# Designing an antibody Fv against a DUF2795 protein

The target is a DUF2795 domain-containing protein from Eubacteriales.

Target sequence: MMTKPSYPAFFHNIHRALRDVEYPITKEALLELVKDRDVRVDWNVTVPLSTMIEPIPQESFSCAADFYCRYIASLGN

Starting Fv, numbered sequentially along each chain: VH: EVQLLESGPGLVKPSQTLSLTCTVSGGSIVTSYSSWSWIRQHPGKGLEWIGYILFFGQTYYNPSLKSRVAMSVDTSKNQFSLTLSSVTAADTAVYYCARLGRHYGPLDIWGQGTLVTVSS VL: DIQMTQSPSSLSASVGDRVTIACRASQSVIKRLNWYQQKPGKAPKLLIYAASTLQSGVPSRFSGSGSGTDFTLTISSVRPEDFATYFCQQTKSTPYTFGQGTKVDIK

All structures and effects on binding here are a model's predictions, presumably reasonable guesses but not measurements.

## 1. H:Y60R + L:K92R

Heavy-chain H:Tyr60 rests on target Pro55 and hydrogen-bonds to the Ser74 backbone, while light-chain L:Lys92 forms a salt bridge with Glu59 (unprefixed residues are the target's). Predicted target engagement is reduced relative to the parent, the best design so far, which is kept. The variant cannot be placed reliably, and neither substitution can be blamed alone.

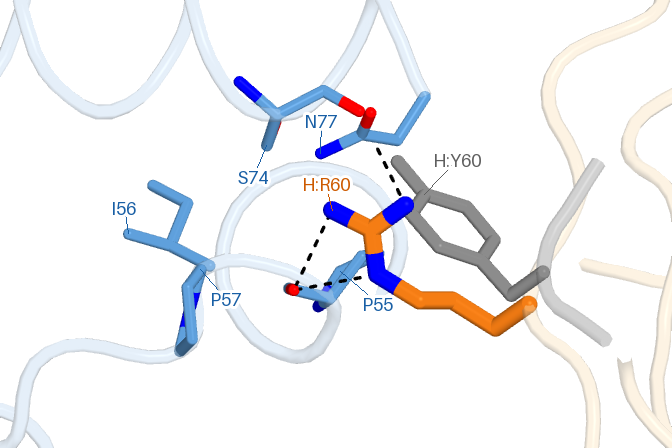
H:Y60R near Pro55, Pro57 and Ser74, with the old side chain gray, the new one orange and target residues blue. Each close-up shows one of several predicted models, with close polar atoms joined by dashes; a bond that most other predictions lack is treated as absent in the text.

## 2. H:G105Q

H:Gly105, in CDR-H3, has no consistent contact with the target. The substitution is predicted to improve binding and is carried forward. H:Gln105 lies against Glu54, so the gain probably comes from reaching a surface that glycine, with no side chain, leaves uncovered.

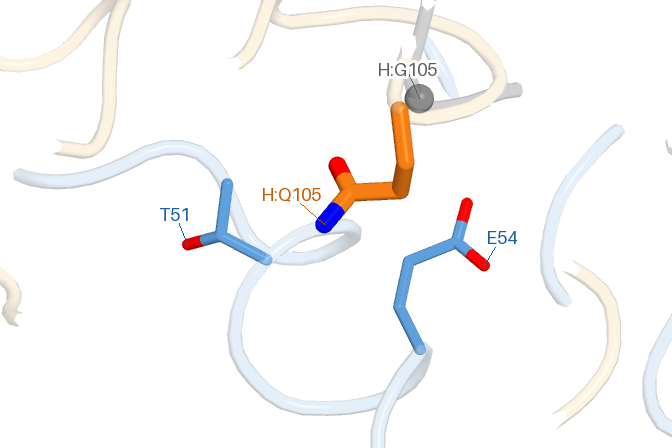
H:G105Q beside target Thr51 and Glu54.

## 3. H:S35L + L:R32Y

H:Ser35 in CDR-H1 grazes Thr51, and L:Arg32 in CDR-L1 forms salt bridges with both Glu28 and Glu54. The variant shows a large loss of predicted affinity and is dropped. No dependable pose emerges. Neutral tyrosine cannot replace those salt bridges, though the bulkier leucine may also contribute.

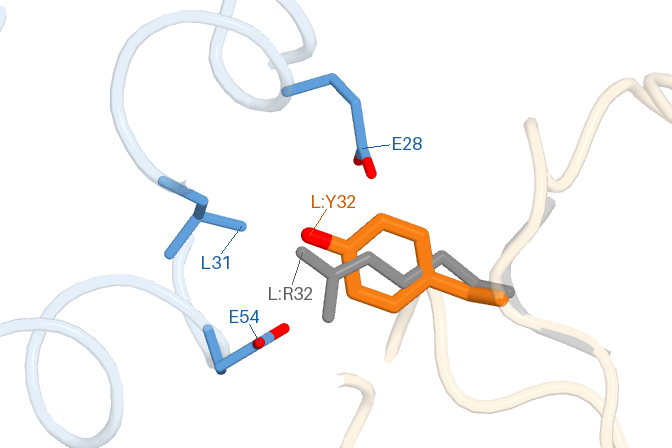
L:R32Y near target Glu28, Leu31 and Glu54, with the variant overlaid on the parent's pose.

## 4. H:L54F

H:Leu54, in CDR-H2, makes only marginal contact with Thr51. With phenylalanine in place, the Fv is expected to bind far worse, so the parent stays. Its position on the target becomes uncertain, perhaps because the site has no room for a rigid ring.

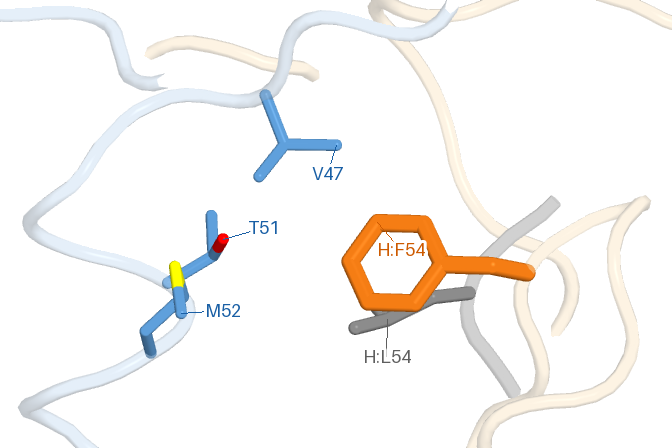
H:L54F with target Val47, Thr51 and Met52.

## 5. L:R32K

L:Arg32, which pairs with Glu28 and Glu54, is exchanged for another positive residue. The prediction is strongly unfavorable, and arginine is retained. With no trustworthy pose for lysine, charge alone appears insufficient. Arginine's longer reach and broad guanidinium group may be what lets it engage two carboxylates at once.

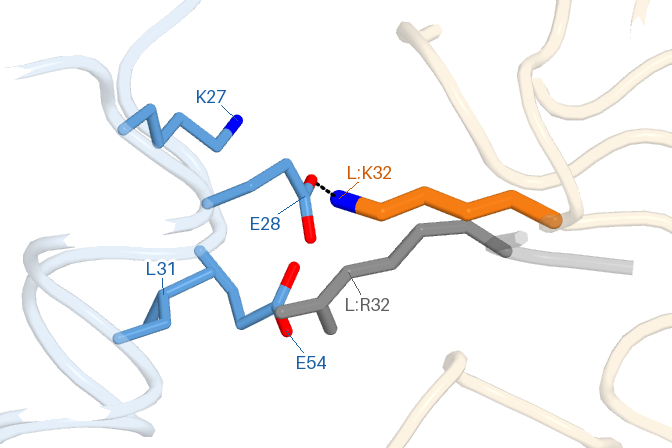
L:R32K among target Lys27, Glu28, Leu31 and Glu54.

## 6. H:Y60F

In the current parent, H:Tyr60 of CDR-H2 sits against Pro55. Modelling the substitution suggests essentially unchanged binding, and tyrosine stays. Phenylalanine keeps the proline contact, so the hydroxyl seems to add little in this pose.

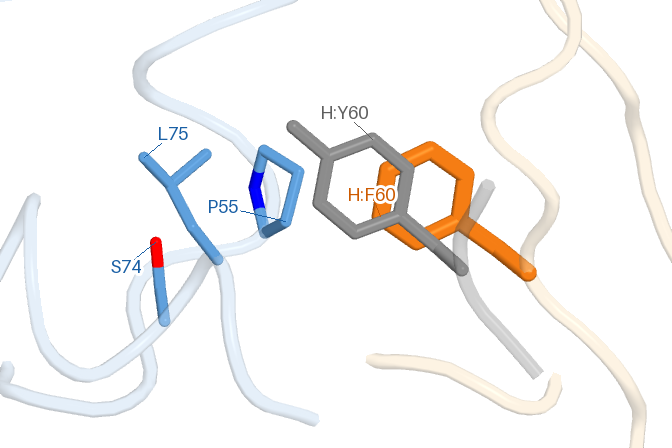
H:Y60F near target Pro55, Ser74 and Leu75.

## 7. H:S32Y

H:Ser32, in CDR-H1, skims the strand formed by Thr46, Val47 and Pro48. Computed engagement falls far below that of the parent, which is kept. The variant has no well-defined placement. A small residue this near the strand may simply lack the space to grow into tyrosine.

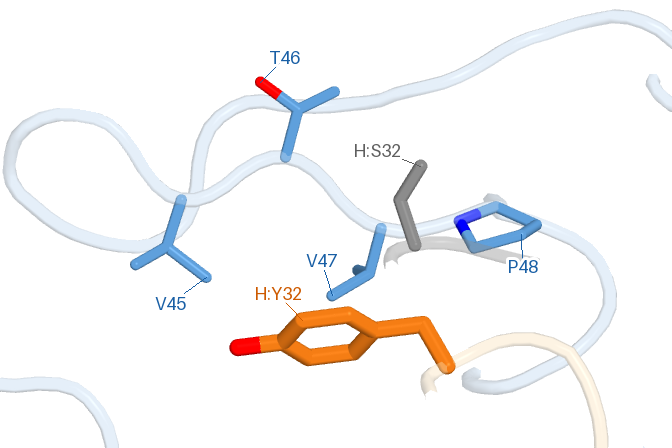
H:S32Y alongside target Val45, Thr46, Val47 and Pro48.

## 8. H:Y33W + L:R32N

H:Tyr33 in CDR-H1 lightly contacts Asp38 and Pro48, while L:Arg32 bridges the two target glutamates. The pair is predicted to weaken binding greatly and is discarded. No reliable complex results. Losing arginine could explain this, as in round 5, so the effect of tryptophan remains unknown.

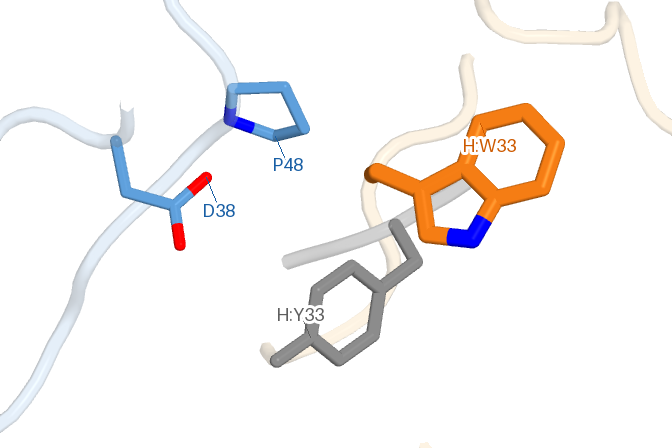
H:Y33W beside target Asp38 and Pro48.

## 9. H:R102M + L:I30R

H:Arg102 in CDR-H3 forms a salt bridge with Asp38 and leans on Pro48, and L:Ile30 in CDR-L1 touches Glu28. Predicted affinity drops sharply, leaving the parent in place. The pose is unresolved. Methionine cannot pair with the charge of Asp38, a plausible cost, but the new light-chain arginine could also be disruptive.

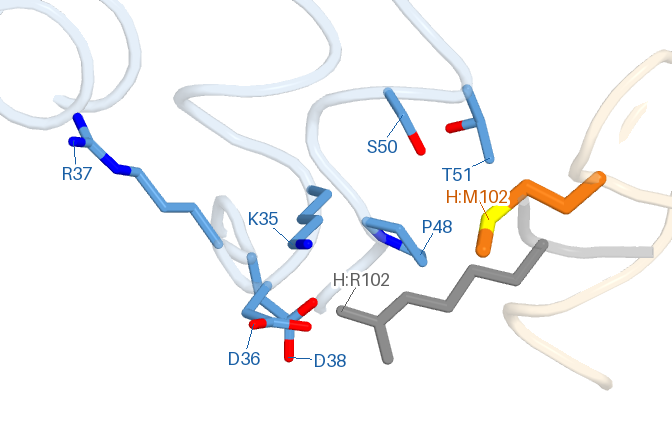
H:R102M with target Lys35 through Asp38, Pro48, Ser50 and Thr51.

## 10. H:L54T

H:Leu54, just brushing Thr51, becomes a smaller, polar residue. With threonine in place, the Fv is expected to bind better, and this variant becomes the parent.

H:Thr54 settles against Thr51 and the pose shifts. H:Tyr33 and H:Phe55 now press on Pro48, and the H:Tyr104 backbone hydrogen-bonds to Glu54, while H:Phe55 leaves Val45 and L:Ile30 leaves Glu28. Together with round 4, this suggests that less bulk here lets the neighboring loops seat better.

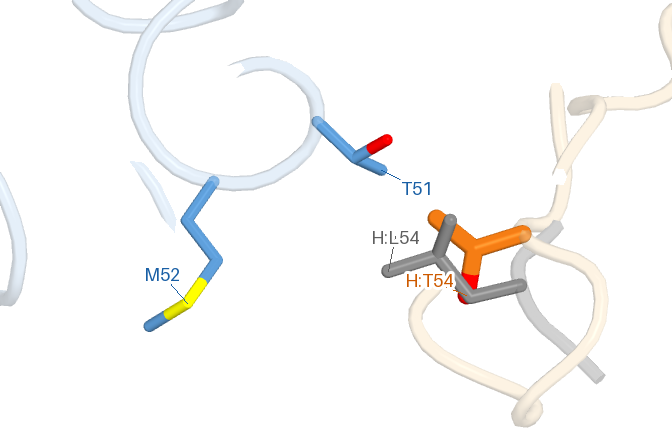
H:L54T next to target Thr51 and Met52.

## 11. H:Y60F

H:Tyr60 still rests on Pro55 in the new parent. The predicted effect of removing its hydroxyl is unfavorable, and the substitution is not kept.

The ring holds on to Pro55, so the local contact does not explain the result. Elsewhere, H:Lys66 and L:Lys92 lose hydrogen bonds to the backbones of Gly76 and Pro57, respectively, which may outweigh new contacts with Met2 and Glu28. A substitution that is neutral in one parent need not be neutral in the next.

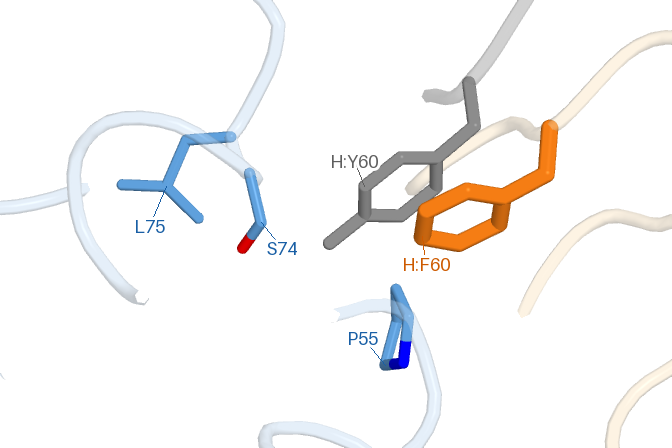
H:Y60F with target Pro55, Ser74 and Leu75.

## 12. H:Y60L

The ring of H:Tyr60, lying on Pro55, gives way to an aliphatic side chain. Modelling suggests about the same binding, so the parent stands.

Leucine hardly reaches Pro55, but the pose moves and H:Gln58 takes up contact with that proline and hydrogen-bonds to the Ser74 backbone. H:Phe55 trades Pro48 for Val45, and the hydrogen bonds to Gly76 and Glu54 from H:Lys66 and H:Tyr104 disappear. Gains and losses apparently balance.

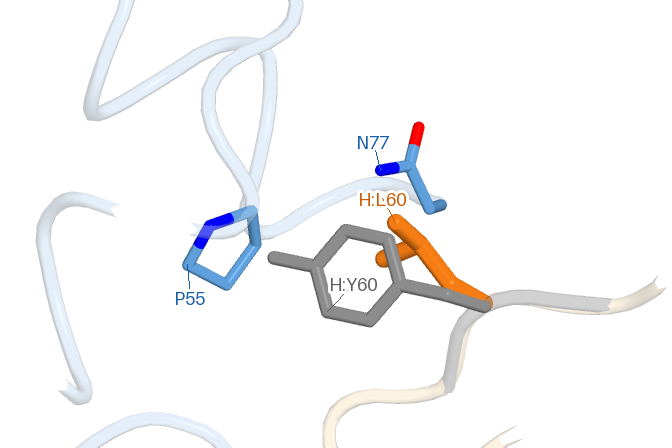
H:Y60L near target Pro55 and Asn77, with the parent overlaid on the new pose.

## 13. H:Y60I + H:H103Y

H:Tyr60 contacts Pro55, while H:His103 in CDR-H3 only grazes Lys35, Ser50 and Glu54. Predicted engagement improves on the parent, and both substitutions are carried forward.

H:Tyr103 lies along Lys35 and Asp36 and hydrogen-bonds to the latter, whereas H:Ile60 scarcely meets Pro55. In the shifted pose, H:Tyr33 gains Thr46 and Val47, and H:Phe56 gains Val41. The Pro48 contact and two hydrogen bonds lost in round 12 go here too. Tyrosine's longer reach to the target loop is an appealing explanation, but neither substitution is tested alone.

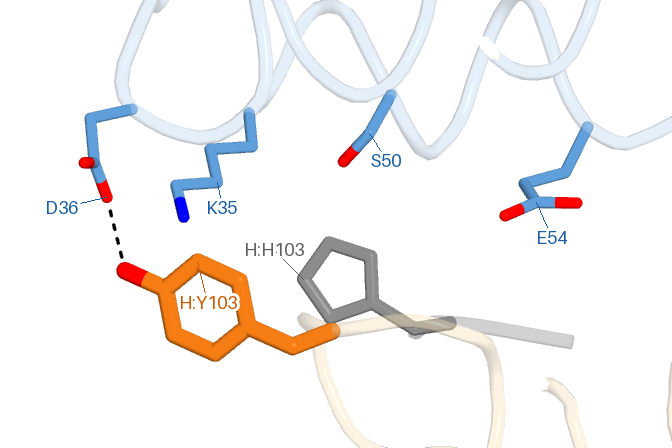
H:H103Y among target Lys35, Asp36, Ser50 and Glu54.

## 14. H:V30S + H:Q58H

H:Val30 in CDR-H1 has no stable target contact in this parent. H:Gln58 in CDR-H2 touches Pro55 and Leu75 and hydrogen-bonds to the Ser74 backbone. The pair is predicted to weaken binding and is set aside.

H:His58 keeps only Pro55, and H:Ser30 makes no lasting contact. H:Ile60 closes on Pro55, while H:Phe56 loses Val41. The missing glutamine contacts are the likelier cause, although an indirect effect of serine is possible.

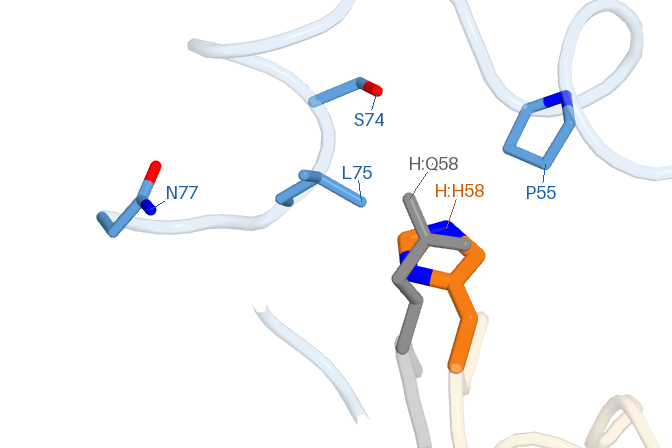
H:Q58H near target Pro55, Ser74, Leu75 and Asn77.

## 15. H:I60F

H:Ile60 has only a glancing contact with Pro55. The variant shows a large loss in predicted affinity, so isoleucine stays.

Phenylalanine sits more fully on Pro55, and the H:Tyr104 backbone regains Glu54. However, H:Tyr33 loses Thr46, H:Arg102 loses Asp36 and its hydrogen bond to the Arg37 backbone, and L:Arg32 approaches the like-charged Lys27. A closer local fit seems to come at the expense of the wider interface.

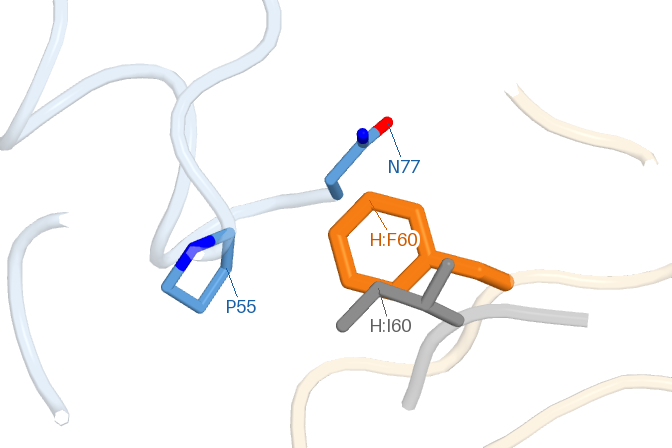
H:I60F beside target Pro55 and Asn77.

## 16. H:Y52L + H:Q58H

H:Tyr52 in CDR-H2 brushes Glu54 and Pro55, and H:Gln58 engages Pro55, Leu75 and the Ser74 backbone. With both replaced, the Fv is expected to bind far worse, and the parent is retained.

H:Leu52 has no steady partner, H:His58 keeps only the Ser74 bond, and H:Phe56 loses Val41 and Met52. The larger drop than in round 14 hints that H:Tyr52 supports its loop, though no variant isolates it.

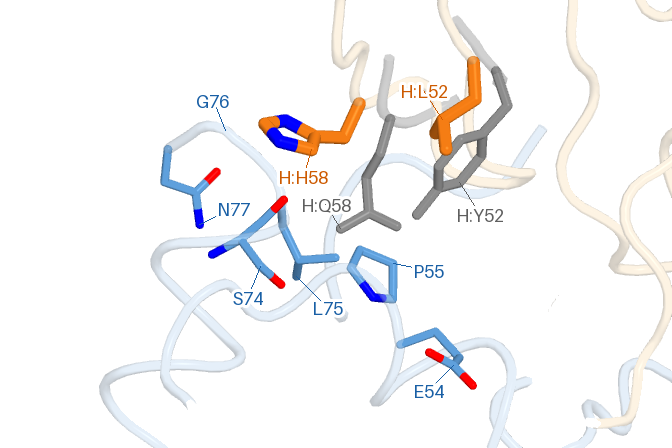
H:Y52L + H:Q58H with target Glu54, Pro55 and Ser74 through Asn77.

## 17. H:T54F + H:I60F

H:Thr54 and H:Ile60 both lie at the fringe of Pro55. The computed verdict is strongly unfavorable, and neither substitution is kept. The variant cannot be positioned with confidence. Phenylalanine at these sites is costly separately in rounds 4 and 15, so both rings may contribute.

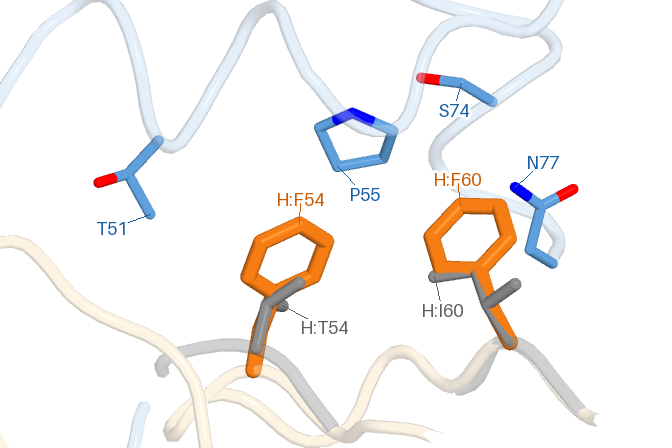
H:T54F + H:I60F near target Thr51, Pro55, Ser74 and Asn77, with the variant overlaid on the parent's pose.

## The final design and what the target wants

The best design overall comes from round 13 and carries H:L54T + H:Y60I + H:H103Y + H:G105Q. It is predicted to bind far better than the start, with moderate confidence in the modelled interface.

Final Fv: VH: EVQLLESGPGLVKPSQTLSLTCTVSGGSIVTSYSSWSWIRQHPGKGLEWIGYITFFGQTIYNPSLKSRVAMSVDTSKNQFSLTLSSVTAADTAVYYCARLGRYYQPLDIWGQGTLVTVSS VL: DIQMTQSPSSLSASVGDRVTIACRASQSVIKRLNWYQQKPGKAPKLLIYAASTLQSGVPSRFSGSGSGTDFTLTISSVRPEDFATYFCQQTKSTPYTFGQGTKVDIK

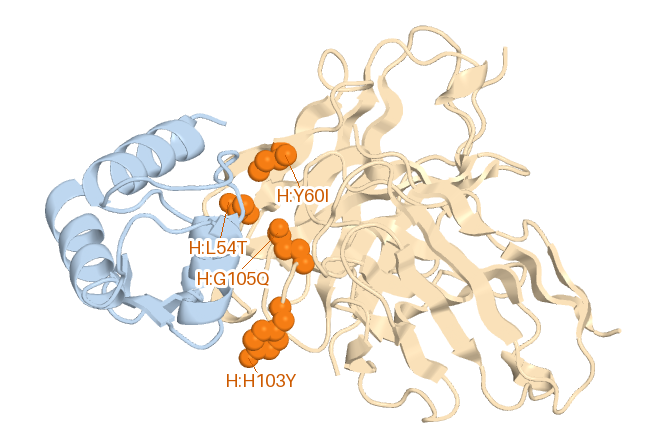
The whole final complex, with the target pale blue, the binder pale orange and side chains that differ from the start as orange spheres.

The predictions favor positive side chains facing the target's acidic residues. The clearest case is L:Arg32 between Glu28 and Glu54, where even lysine falls far short. H:Arg102 pairs with Asp38, L:Lys31 with Glu32 and L:Lys92 with Glu59, although none is tested alone. In CDR-H3, the favored design uses polar side chains with reach: H:Tyr103 to Asp36, H:Tyr104 to Glu32 and H:Gln105 to Glu54.

Aromatic residues cover the more hydrophobic surface, with H:Tyr33 along Thr46 to Pro48, H:Phe55 on Met2 and Val47, and H:Phe56 on Phe10, Val41 and Met52. Nearby, the predictions favor a small H:Thr54, keeping H:Tyr52 and H:Gln58, and an aliphatic H:Ile60 in combination with H:Tyr103.

They disfavor replacing L:Arg32 or putting large rings in place of H:Ser32, H:Thr54 or H:Ile60. Against this target, a light contact does not necessarily mean there is room to fill.